Side-chain variants of a minibinder against a Bacillales bS18 acetyltransferase

Target, [ribosomal protein bS18]-alanine N-acetyltransferase from Bacillales: MVLDDIDEVLLIERDAFTTPWEREAFETELTKNQFACYYVVVVDGKVVGYCGLWKVVDEAQITNVAVASEYRGQSYGESLMRYVMEWLKALGVVSLSLEVRVSNTPAQSLYQKLGFRKAGIRKNYYADNQEDAWVMWVKLNDNDTSN

Starting design, a 94-residue minibinder: GPKKKEAYEGIQRLHVKLRLAARDGYKKEDGEELEAQVASLDAFVNEVASDNPLYKELVDLSKAQAKAVRTGDVAAYKKAERDWQDVFKKLNAQ

The site on the target comprised the strand residues Trp54, Val56, Glu59, Gln61, Thr63 and Glu99, the loop residues Trp21, Asn33, Gln34, Phe35, Val57, Asp58, Asn124 and Tyr125, and the helical residue Lys32. All structures and outcomes were computed rather than measured, each effect coming from a comparison of predicted interfaces. Every variant was made from the best design so far and judged against it, beginning with the starting design, which could not be placed reliably on the target.

The swap R23I, in binder helix 1, was expected to give a weaker binder. It exchanged a long, positive side chain for a branched hydrocarbon. Neither version had a dependable pose, so contacts could not explain the difference.

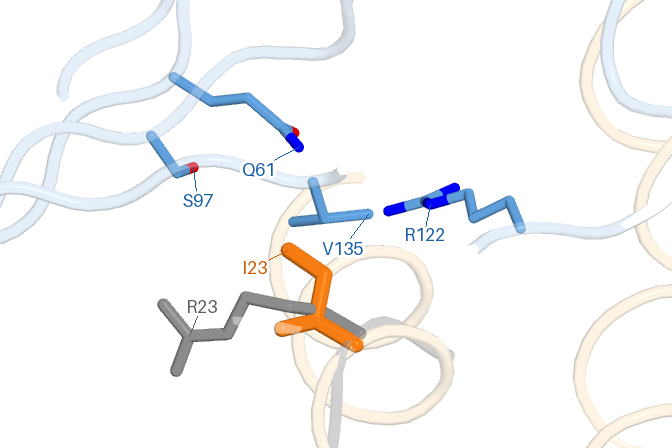
R23I near target Gln61, Ser97, Arg122 and Val135, with the old binder laid onto the new pose, the old side chain in gray, the new one in orange and target residues in blue. Each close-up shows one of several predicted models, with close polar atoms joined by dashes; the text goes by what most predictions agree on, which may be fewer bonds.

With R13L, earlier in the same helix, the design was also expected to be a weaker binder. Another positive charge gave way to a nonpolar group, but the placement remained too uncertain to tie the result to any interaction.

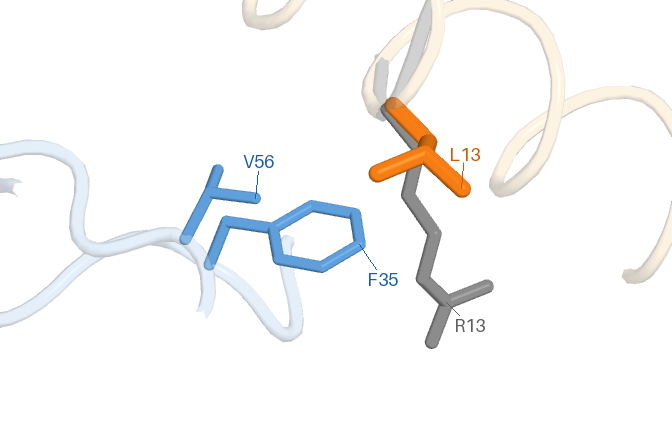
R13L beside target Phe35 and Val56, with the old binder laid onto the new pose.

The Q12Y variant was predicted to bind more weakly than the starting design. An aromatic ring in place of an amide on helix 1 left the binding mode unresolved, and the starting design was retained.

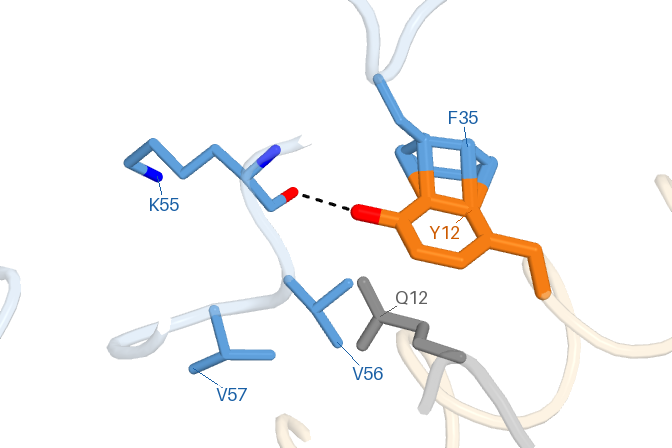
Q12Y with target Phe35, Lys55, Val56 and Val57.

L20K, in helix 1, was expected to make a far stronger binder. The design now took up a well-defined position, in which binder Lys20 formed a salt bridge with target Glu99, hydrogen-bonded to Tyr125 and lay against Gln61. Leucine can make neither polar interaction, and their benefit apparently outweighed the nearby positive charge of target Arg122. This variant became the best design so far.

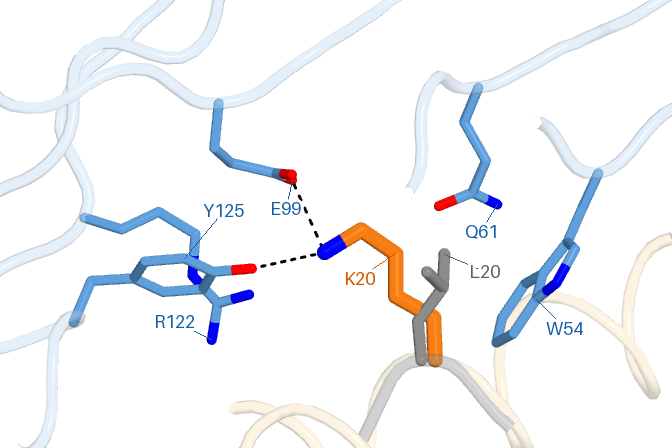
L20K among target Trp54, Gln61, Glu99, Arg122 and Tyr125.

Shortening an acidic side chain of helix 1 through E9D gave what was expected to be a stronger binder. Both glutamate and aspartate rested against target Val57, and the charge was unchanged, so the contacts did not reveal why the shorter residue was preferred. Asp9 was carried forward with Lys20.

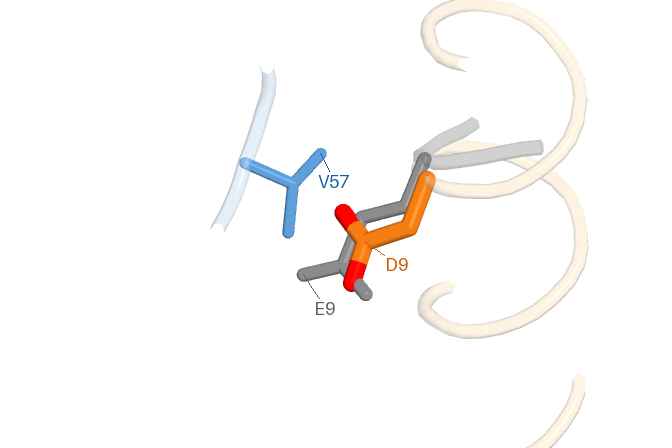
E9D next to target Val57.

The R23A variant was expected to be a much weaker binder. Binder Arg23 had lain against target Trp54 and Thr63 and hydrogen-bonded to the Thr63 backbone. With alanine, the binder could no longer be positioned with confidence, which suggested that the reach of a long side chain here helped to seat helix 1.

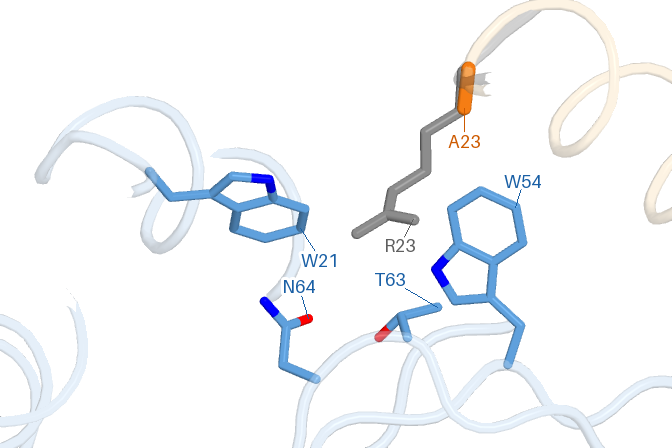
R23A laid onto the earlier design's pose, with target Trp21, Trp54, Thr63 and Asn64.

K27S, in a binder loop, and F88L, in helix 4, were tried together, and predicted binding fell sharply. Binder Lys27 had leaned on target Tyr125, while binder Phe88 had only grazed target Gln34. The variant with the smaller side chains lacked a reliable pose, and the loss could not be assigned to either swap alone.

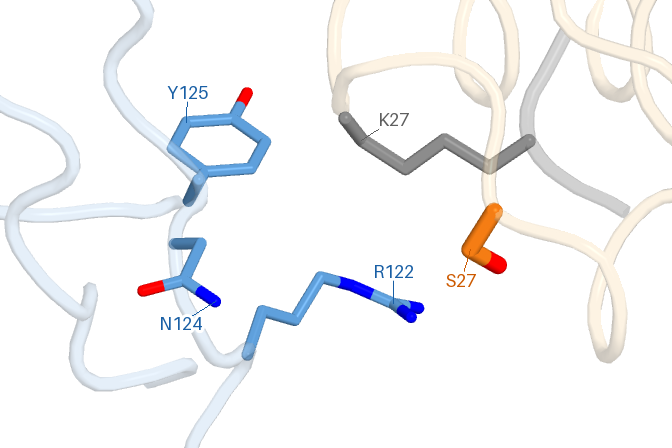
K27S near target Arg122, Asn124 and Tyr125.

For K20I, the expectation was a far weaker binder. Isoleucine kept the packing of binder Lys20 against target Trp54 and Gln61 but gave up the salt bridge to Glu99 and the hydrogen bond to Tyr125. Binder Arg23 picked up a hydrogen bond to Tyr125 and lost its contact with Trp54. That rearrangement apparently could not make up for the missing charge pair.

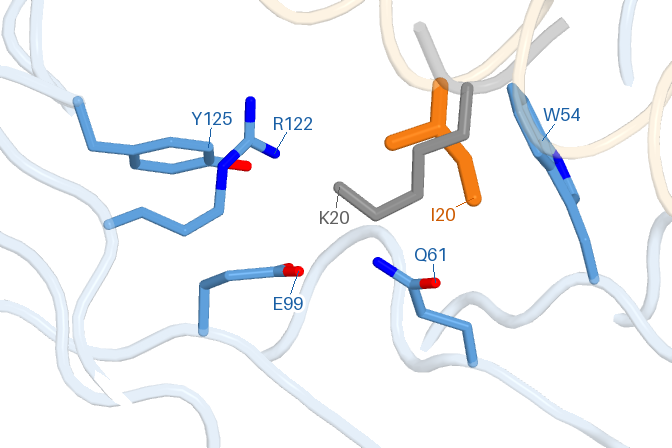
K20I with target Trp54, Gln61, Glu99, Arg122 and Tyr125.

K20L, which restored the starting residue, was expected to yield a weaker binder. Like isoleucine, leucine touched target Trp54 and Gln61 without engaging Glu99 or Tyr125, and binder Arg23 shifted its contacts in the same way. Binder Arg13 also stopped packing against target Glu59. The penalty was smaller than for isoleucine, perhaps because leucine is more readily accommodated in a helix. Lys20 stayed.

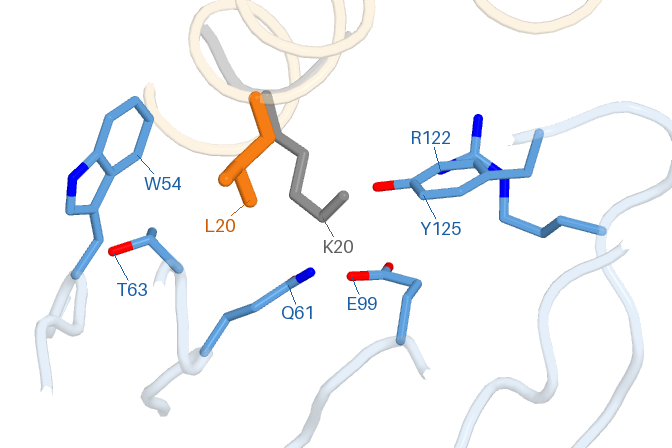
K20L with target Trp54, Gln61, Thr63, Glu99, Arg122 and Tyr125.

A variant combining R19M in helix 1 with R82S in helix 4 was expected to be a stronger binder. Binder Met19 kept the arginine's contacts with target Asn33 and Trp54 and added Phe35, whereas position 82 had no consistent partner before or after. Binder Gln12 and Trp84 also came to rest on Phe35, and the backbone of binder Gln85 gained a hydrogen bond to target Gln34. In exchange, packing was lost between binder Arg13 and target Val56 and Glu59, and between binder Lys20 and target Gln61.

A flexible, uncharged methionine plausibly suited the aromatic patch better than arginine, although the effects of the two swaps were not separated. Both entered the best design so far.

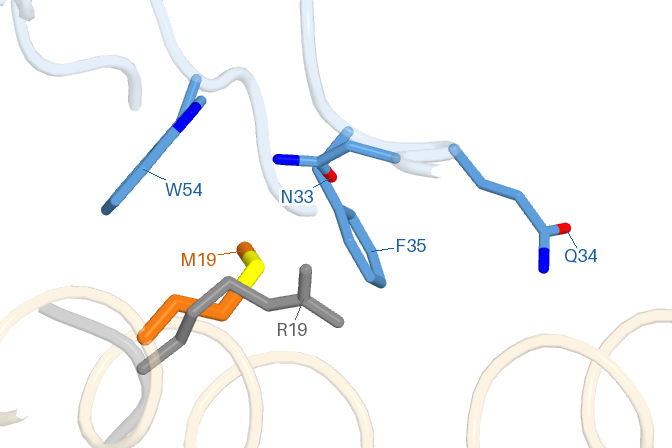
R19M beside target Asn33, Gln34, Phe35 and Trp54.

Introducing R13P was predicted to weaken binding greatly. Binder Arg13 had formed salt bridges with target Asp58 and Glu59 while lying along Val57, and the proline variant had no trustworthy placement. Proline removes the charge and lacks the backbone amide hydrogen needed within a helix, so both lost pairing and distortion of helix 1 may have contributed.

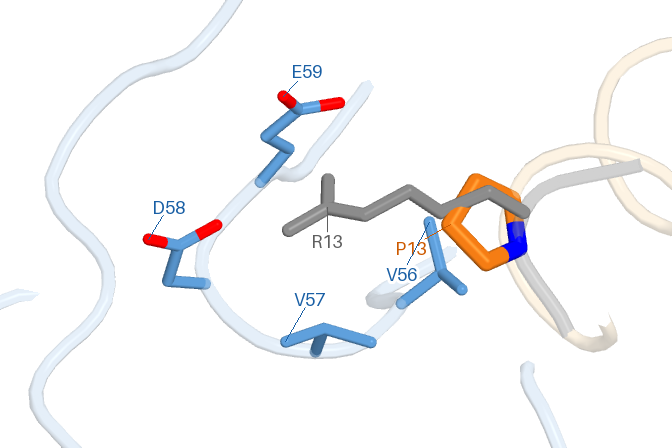
R13P laid onto the earlier design's pose, with target Val56, Val57, Asp58 and Glu59.

The M19V variant was expected to be a weaker binder. Where methionine had spanned target Asn33, Phe35 and Trp54, valine reached only Trp54. Binder Gln85 lost its backbone-mediated hydrogen bonds with target Gln34, although binder Lys20 gained packing against Trp54 and Gln61. The branched valine was probably too short to cover this patch.

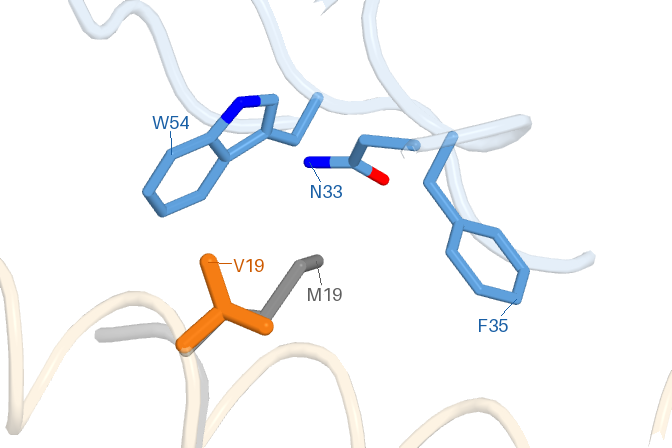
M19V with target Asn33, Phe35 and Trp54.

Pairing M19H with the helix 4 swap Q85S likewise lowered the expected binding strength. Binder His19 hydrogen-bonded to target Asn33 and touched Trp54 but missed Phe35. Binder Ser85 kept none of the packing or hydrogen bonds that glutamine had made with target Gln34. New contacts from binder Arg13 to target Val56 and from binder Lys20 to Trp54 evidently did not compensate. Either swap, or both, could have been responsible.

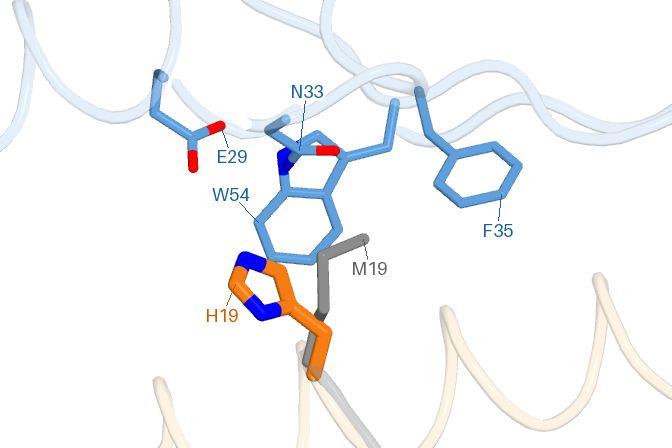
M19H with target Glu29, Asn33, Phe35 and Trp54.

The charge reversal K20E was expected to produce a much weaker binder. Glutamate sat against target Trp54 and Gln61 and hydrogen-bonded to the latter, but the links to Glu99 and Tyr125 were gone. Binder Arg23 left target Thr63 and bonded to Tyr125, while binder Gln12 gained contact with target Val57. Repulsion from Glu99 was a likely factor, and together with the isoleucine and leucine results this pointed to a need for positive charge at position 20.

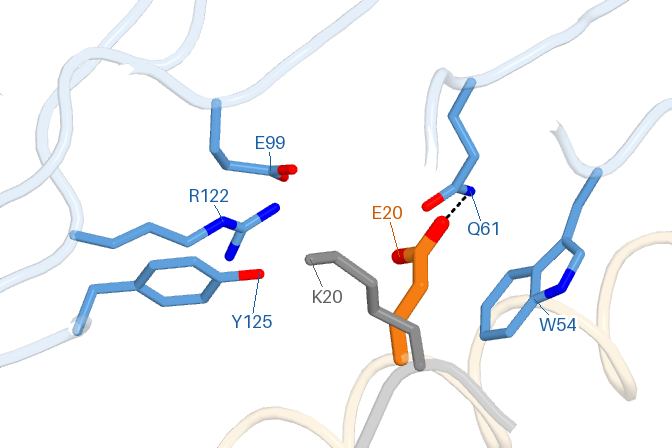
K20E among target Trp54, Gln61, Glu99, Arg122 and Tyr125.

With Q12E, the design was expected to bind about as well as before. Glutamine had packed against target Phe35, whereas glutamate only brushed Phe35, Val56 and Val57. Binder His15 and Met19 lost contact with target Phe35 and Asn33, respectively, and the backbone of binder Gln85 lost its bond to target Gln34. Why these losses made so little difference was unclear. Gln12 was retained.

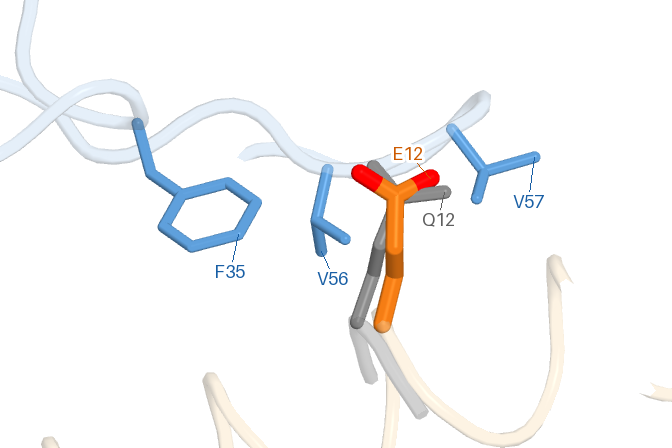
Q12E near target Phe35, Val56 and Val57.

Q12I, at the same position, was expected to be a weaker binder. Isoleucine kept the contact with target Phe35 and added Val57, so the contacts alone did not account for the result. As with tyrosine earlier, a more hydrophobic residue here brought no benefit despite its nonpolar neighbors.

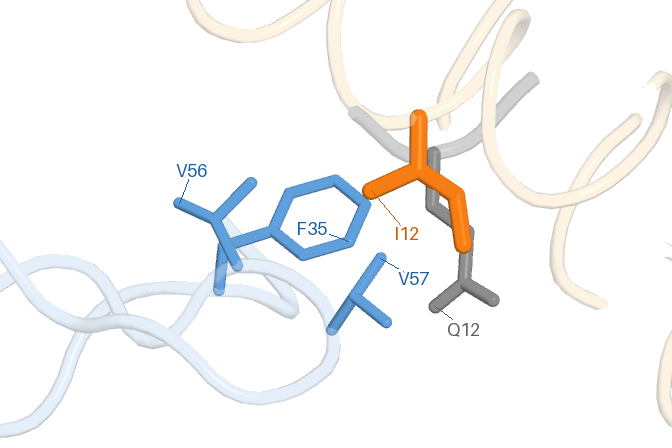
Q12I near target Phe35, Val56 and Val57.

Exchanging one basic residue for another in R23K was predicted to strengthen binding. Binder Lys23 preserved the packing against target Trp54 and Thr63 without arginine's hydrogen bonds to the Thr63 backbone and Asn64, and on helix 4, binder Asp86 gained a salt bridge with target Lys32. Read alongside the alanine and isoleucine variants, this suggested that a long, positive side chain mattered more than those particular hydrogen bonds. Lys23 joined the best design so far.

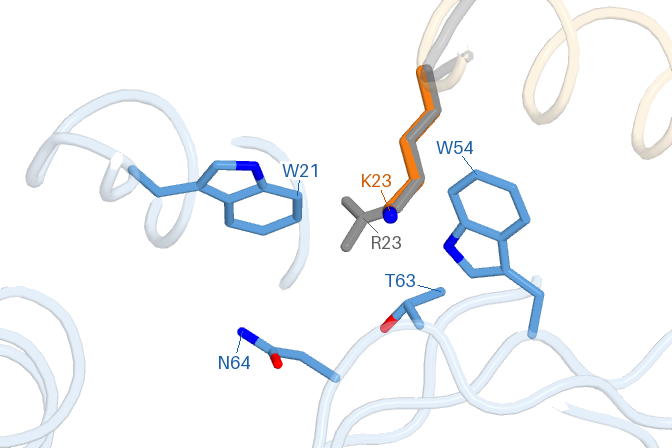
R23K with target Trp21, Trp54, Thr63 and Asn64.

The helix 1 swap V16I was expected to give a far weaker binder. Valine and isoleucine both contacted target Phe35, Trp54 and Val56, and binder Gln12 gained a contact with Val56, so no lost interaction explained the drop. One possibility was that valine already filled this hydrophobic space, leaving no room for an extra carbon. Val16 was kept.

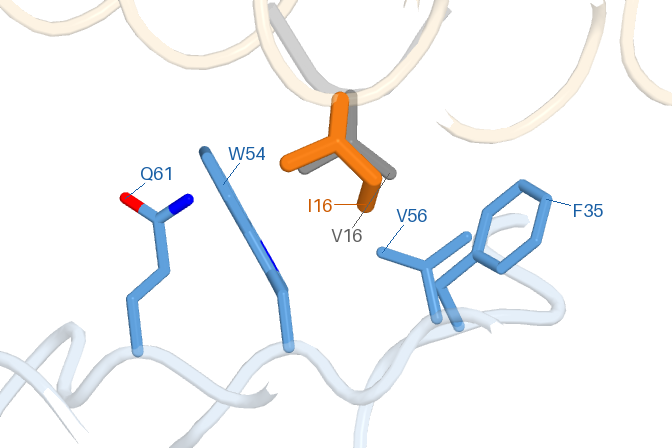
V16I among target Phe35, Trp54, Val56 and Gln61.

The best design overall carried E9D, R19M, L20K, R23K and R82S. It had a confidently predicted interface and was expected to be a far stronger binder than the starting design.

Its sequence was: GPKKKEAYDGIQRLHVKLMKAAKDGYKKEDGEELEAQVASLDAFVNEVASDNPLYKELVDLSKAQAKAVRTGDVAAYKKAESDWQDVFKKLNAQ

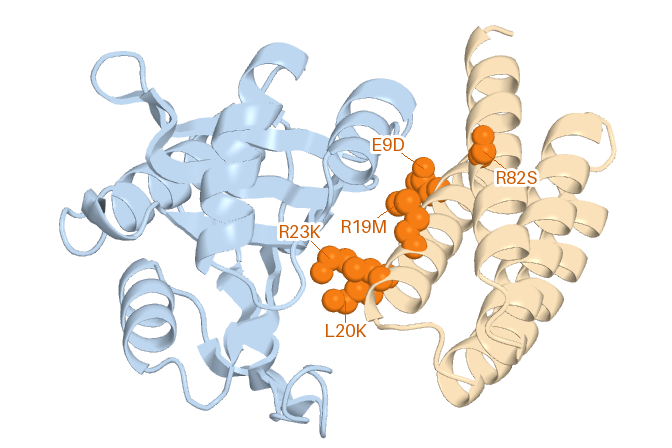
The whole final complex, with the target in pale blue, the binder in pale orange and side chains that differ from the start as orange spheres.

Taken together, the predictions favored a binder whose helix 1 presented a nonpolar center flanked by positive charges. In the center, a compact Val16 met target Phe35, Trp54 and Val56, and a long, flexible Met19 covered Asn33, Phe35 and Trp54. On one side, binder Lys20 paired with target Glu99 and bonded to Tyr125, the best-supported preference in the series, while binder Lys23 lay along target Trp54 and Thr63. On the other, binder Arg13 paired with target Asp58 and Glu59, and the short Asp9 was preferred beside target Val57. Position 12 accepted glutamine or glutamate.

Further contacts appeared in the final model but were not tested individually. Binder His15, Trp84 and Phe88 gathered around target Phe35, binder Asp24 bonded to target Tyr125, binder Gln85 bonded to target Gln34, and binder Ser82 and Asp86 engaged target Lys32. The predictions disfavored nonpolar or acidic residues at binder position 20, alanine or isoleucine at 23, proline or leucine at 13, valine at 19, isoleucine or tyrosine at 12, and even the small enlargement from valine to isoleucine at 16.